# A helical minibinder against an Ekhidna Hpt domain

A tyrosine near the start of the chain marked one end of the binding site on the target, an Hpt domain-containing protein from Ekhidna. Beside it lay a hydrophobic patch, bordered by threonines and charged side chains.

Target sequence: MEKIDFTYLEVLSEDDDEFKNEFIATFEETYLSLVKKMREELEAGDMENLSKSAHQLKPSAKMIHLRCGDTLEELQYDPNKATKEIIEDINAQCEDALKQLKDWQAK

Starting minibinder, 74 residues: SREEAIEAVTNTINTLYDILDEALGELQEVIKLEKELGYSTPELKKRKKEAKKTMKEAIKLLAENKFKKKKLEQ

The predicted pose of the binder on its target:
């Protein structure tokens, strides 16, 4: 599994353990909610809202340098590229990242 | 009304995501420029500090408003 980059989070969380907790809780809620929305939007053919959902998840993914950050940007500007496989890969990357974030939080 | 409150909170959450995306882009651009120059400047340091502050506040407000929305929807 790809190791996430903590560069921005370490800058943002310097001397602020509350920020670490808030980011991780927000990250978990955000990706679970938006992946669910993107699955539904893909099935409905709702490309306008799928673009908005990808846009909303993008900053969370880019803050930890996930590969899906670039994928989400592509979907933001060209949501017709979305497939079930792409959305499930985004979910898998976020799920793995959450495990790494929780390990980081415990240190 | 409850429905109006839910709509207002939803609009706030959507605005906060836009703010977060913009602030992250700014932070990324500043870090990119520092890398290309090989040093920072007072202007770049100011931009970085402002982006950092904005991102931290947006994440905090997102957590608060998402919780508020769940309470209203119950």
């Amino acid at each position: 599994m790809e190791k996430i980059d903590f560069t921005y989070l370490e800058v943002l969380s310097e001397d602020d353990d509350e920020f670490k907790n808030e980011f991780i809780a927000t990250f978990e809620e955000t990706y679970l909610s938006l992946v669910k929305k993107m699955r539904e939007e893909l099935e409905a053919g709702d490309m306008e809202n799928l673009s908005k959902s990808a846009h909303q998840l993008k900053p969370s993914a880019k803050m930890i340098h996930l590969r899906c950050g670039d994928t989400l940007e592509e979907l933001q500007y060209d949501p017709n590229k979305a497939t079930k496989e792409i959305i499930e890969d985004i979910n898998a990357q976020c799920e793995d990242a959450l495990k790494q974030l929780k390990d980081w939080q415990a240190k | 009304s409850r429905e109006e409150a839910i709509e207002a909170v939803t609009n706030t959450i959507n605005t906060l995501y836009d703010i977060l995306d913009e602030a992250l882009g700014e932070l990324q651009e500043v870090i990119k420029l520092e890398k290309e120059l090989g040093y920072s400047t007072p202007e770049l340091k100011k931009r970085k500090k402002e982006a950092k502050k904005t991102m931290k506040e947006a994440i905090k407000l997102l957590a608060e408003n998402k919780f508020k929305k769940k309470k209203l929807e119950q």

The binder's first helix ran from target Q56 past P59 to that tyrosine, Y8. Its second helix returned from target V11 and L12 across F19 toward E29. All structures and outcomes here were computed by a model that judged predicted interfaces, and none was measured. Each variant was made from the working design, the best so far, and compared with it.

## The central patch and its threonine border

The first mutation, Y17N, replaced a helix 1 tyrosine that hydrogen-bonded to target T30 and lay against T30 and Q56. The variant was about level with the start by the score and was set aside. The asparagine touched target Q56 and P59, while binder K66 picked up a hydrogen bond to T30, perhaps offsetting the loss.

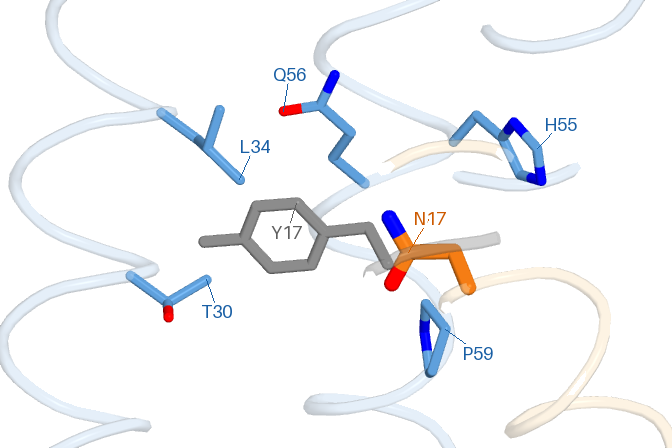
Y17N near target T30, Q56 and P59, with the old side chain in gray, the new one in orange and target residues in blue. Each close-up shows one of several predicted models, with close polar atoms joined by dashes; the text goes by what most predictions agree on, which may be fewer bonds.

On helix 2, I59F changed an isoleucine nestled among target F19, F23 and M63. The score hardly moved, and isoleucine stayed. The ring kept those partners and added T26, but binder L20 lost touch with target P59, suggesting a trade of contacts.

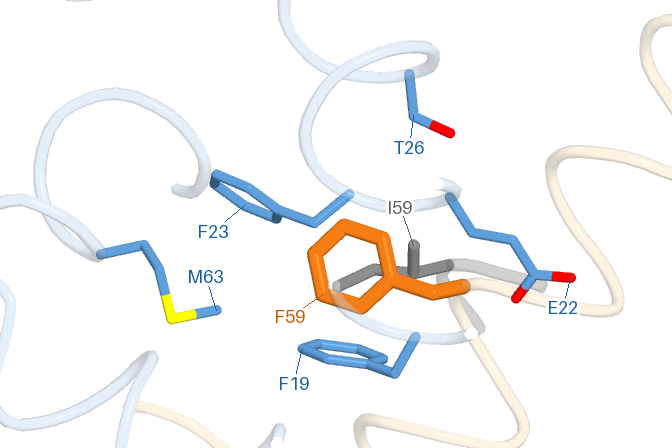
I59F among target F19, F23, T26 and M63.

K66F exchanged a helix 2 lysine that rested on target E29 and formed a salt bridge with it. This variant was far superior by the score and became the working design. The phenylalanine lay against target T26 and E29, binder K70 took over the salt bridge, and binder Y17 reached target L34. The ring probably covered the nonpolar parts of this border while the charge pairing survived nearby.

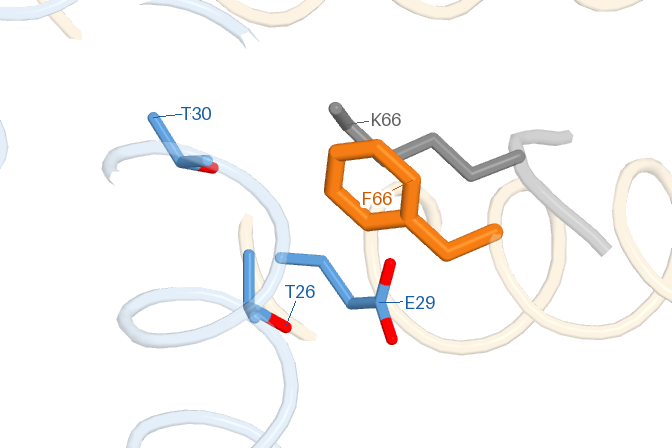
K66F beside target T26, E29 and T30.

L62Q put an amide in place of a helix 2 leucine that touched target T26. The two designs scored about alike, so leucine remained. Glutamine also touched T26, which suggested that a neutral polar side chain could serve here.

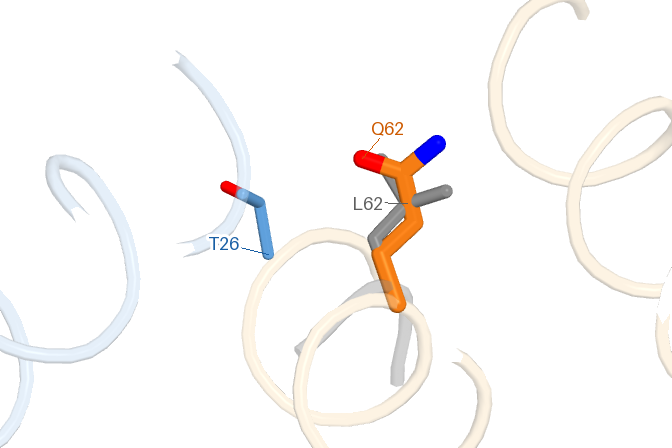
L62Q next to target T26.

I59M altered the isoleucine that by then contacted target F19, E22, F23 and M63. By the score it was inferior, and it was dropped. Methionine held only F19 and F23, and binder D21 lost its salt bridge to target K58. A flexible chain may have filled this space less well than either isoleucine or phenylalanine.

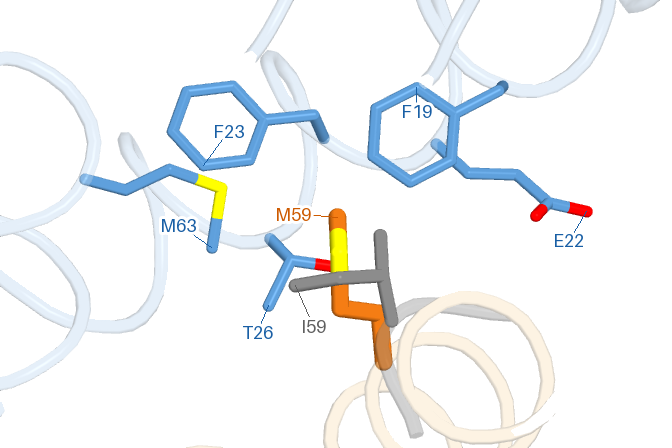
I59M among target F19, E22, F23 and M63.

## The tyrosine end and the helix flanks

L27F replaced a helix 1 leucine that leaned on target Y8. The result was superior by a wide margin in the score, and the mutation was carried forward. Phenylalanine still touched only Y8, but binder Q28 joined it there, and binder M55 and K56 settled against target L12. Aromatic contact and a closer fit of the neighbors were plausible reasons.

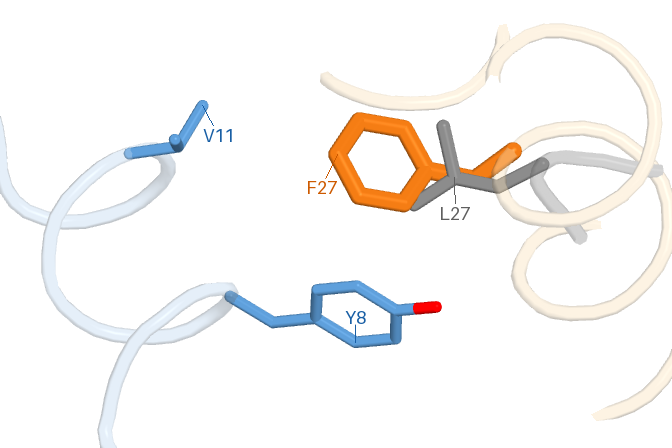
L27F beside target Y8 and V11.

L62K placed a charge where the binder's leucine met target T26. It proved far inferior by the score and was discarded. The lysine kept the T26 contact and hydrogen-bonded to target T30, while the hydrogen bonds from binder Y17 to T30 and from binder N14 to target Q56 disappeared. Since glutamine had been tolerated, the likely cost was a partly buried charge that disturbed these polar pairings.

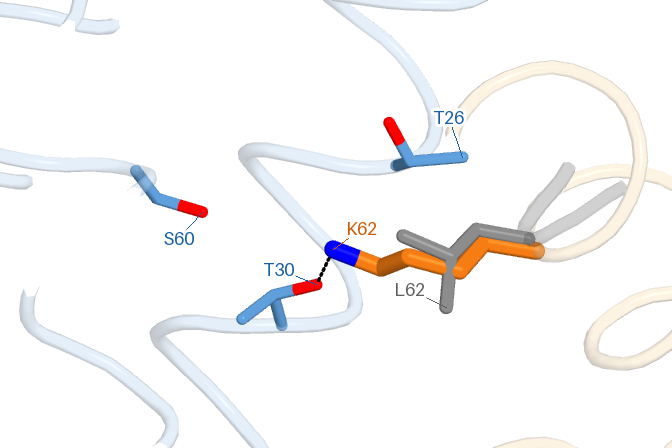
Binder mutation L62K near target T26, T30 and S60.

E22K reversed the charge of the binder's own E22, a helix 1 residue with no lasting contact with the target. The score was essentially unchanged, and glutamate was retained. Lysine found no regular partner either, presumably because the position lay outside the interface.

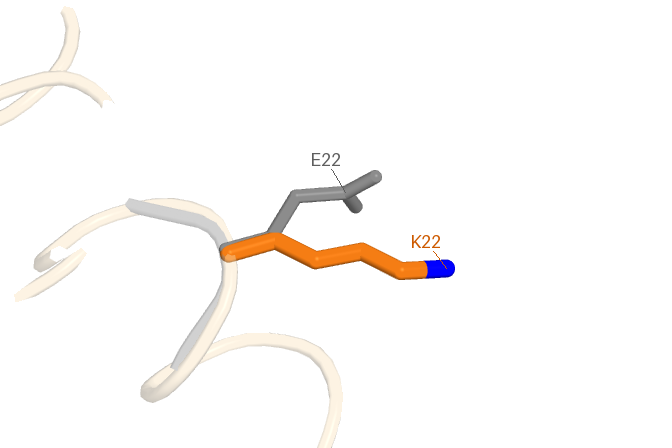
Binder mutation E22K, with no target residue near enough to draw.

F27W enlarged the binder ring that sat against target Y8. This variant roughly tied with the working design and was not adopted. Tryptophan reached target V11 and L12 as well as Y8, but binder I31 lost its contact with Y8, so the changes may have cancelled.

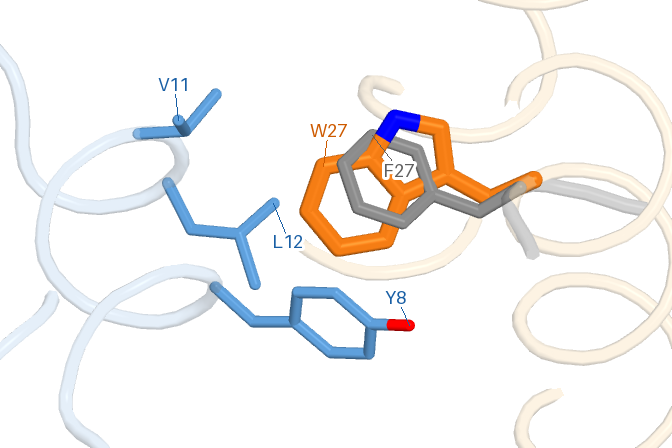
F27W beside target Y8, V11 and L12.

## The acidic rim and the neighboring hydrophobic surface

A63S added a hydroxyl to a helix 2 alanine that touched target E22. It made no appreciable difference to the score, and alanine stayed. Serine kept that contact, and a hydrogen bond involving backbone linked it to target T26. Such a bond may only have repaid the cost of displacing water.

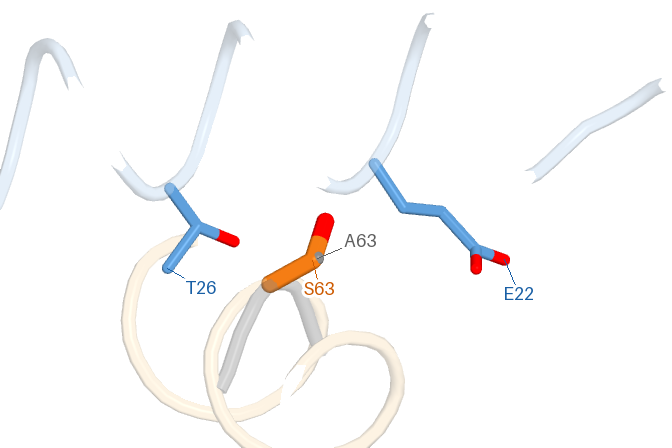
A63S near target E22 and T26.

K56D replaced a helix 2 lysine that formed a salt bridge with target D16, hydrogen-bonded to the backbone of L12, and lay along L12, D16 and F19. The variant was inferior by the score, so lysine was kept. Aspartate made none of these contacts and put a negative charge near D16. Repulsion and lost packing probably both contributed.

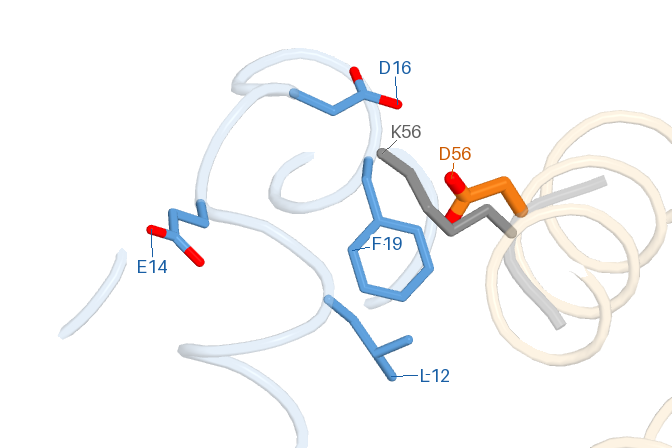
K56D near target L12, E14, D16 and F19.

L24I moved the branch point of a helix 1 leucine seated among target Y8, P59, K62 and M63. The score placed it as inferior, and leucine remained. Isoleucine kept the last three partners but missed Y8, while binder L20 came away from target M63 and binder I31 from Y8. Branching close to the backbone seemed to fit less well, despite a new salt bridge from binder D21 to target K62.

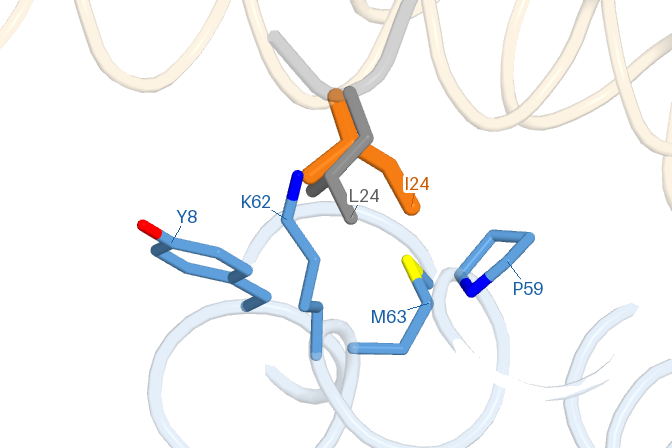
L24I among target Y8, P59, K62 and M63.

A63L lengthened the binder alanine next to target E22. Superior by the score, this variant became the working design. Leucine spanned target E22 and A25, binder I59 gained contact with target T26, and binder F27 reached target V11. The added nonpolar contact apparently outweighed the loss of the salt bridge between binder D21 and target K58.

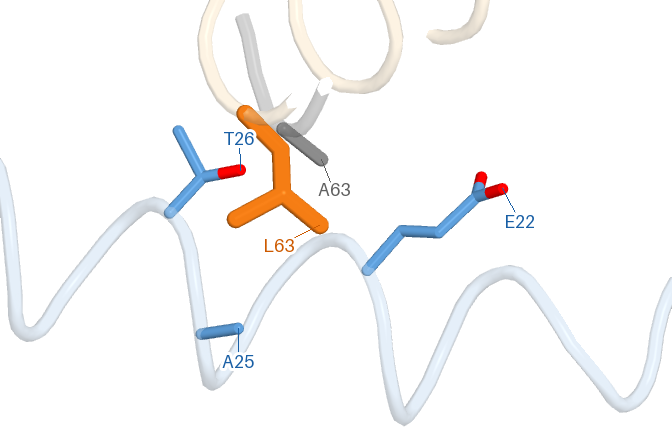
A63L beside target E22, A25 and T26.

## The two ends of the interface

F27S substituted a small polar residue for the binder ring that now covered target Y8 and V11. It came out inferior by the score and was not kept. Serine hydrogen-bonded to Y8, but the ring's packing was gone, and binder Q28 and I31 no longer rested on the tyrosine. One hydrogen bond seemed a poor exchange for that cluster.

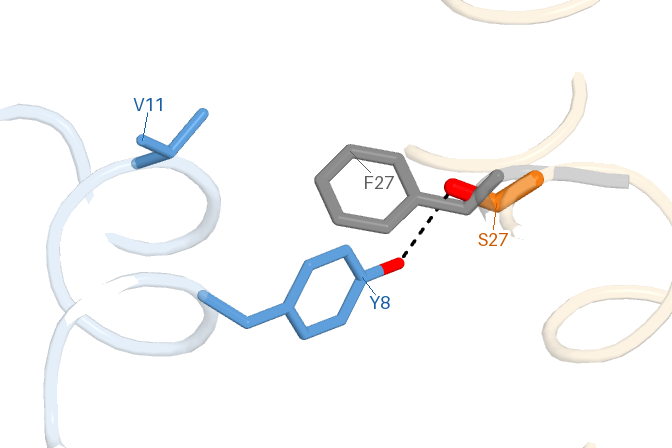
F27S beside target Y8 and V11.

At the other end, F66L changed the binder phenylalanine lying on target E29. The outcome was comparable by the score, and phenylalanine stayed. Leucine held the same contact, binder F67 also met E29, and binder L63 touched target T26. This suggested that nonpolar bulk mattered more at position 66 than an aromatic ring did.

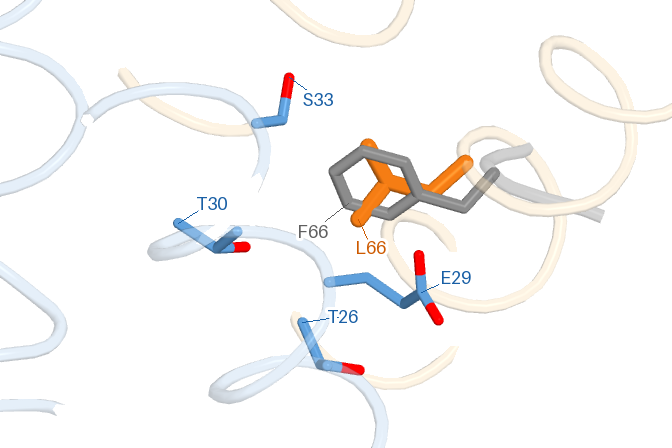
F66L near target T26, E29, T30 and S33.

L63T replaced the binder leucine that spanned target E22 and A25. Threonine was inferior by the score, leaving leucine in place. It hydrogen-bonded to target T26 and the backbone of E22 but gave up both packing contacts. As with serine here, hydrogen bonding did not appear to supply what leucine did.

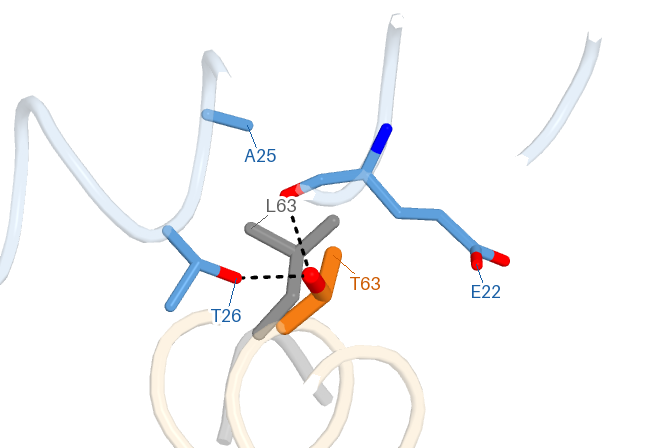
L63T beside target E22, A25 and T26.

## The interface as a whole

The best design overall carried L27F, A63L and K66F. It was far superior to the start by the score, and its interface was predicted with confidence.

Final sequence: SREEAIEAVTNTINTLYDILDEALGEFQEVIKLEKELGYSTPELKKRKKEAKKTMKEAIKLLLENFFKKKKLEQ

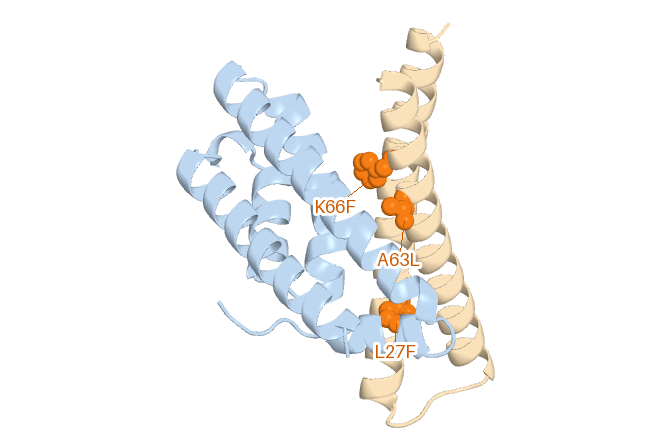
The final complex, with the target in pale blue, the binder in pale orange and the side chains that differ from the start as orange spheres.

The predictions favored a binder with nonpolar side chains at both ends of the site. Target Y8 was best served by an aromatic residue at binder position 27, with leucine at 24. Along the target helix from E22 to E29, the preference was for leucine at binder position 63 and phenylalanine or leucine at 66. Between the ends, isoleucine or phenylalanine at 59 suited target F19 and F23, lysine at 56 complemented target D16, and an uncharged residue at 62 suited target T26.

The changes to avoid, according to the predictions, were aspartate at binder position 56, lysine at 62, isoleucine at 24 and methionine at 59, along with small polar residues that traded the packing at 27 or 63 for hydrogen bonds.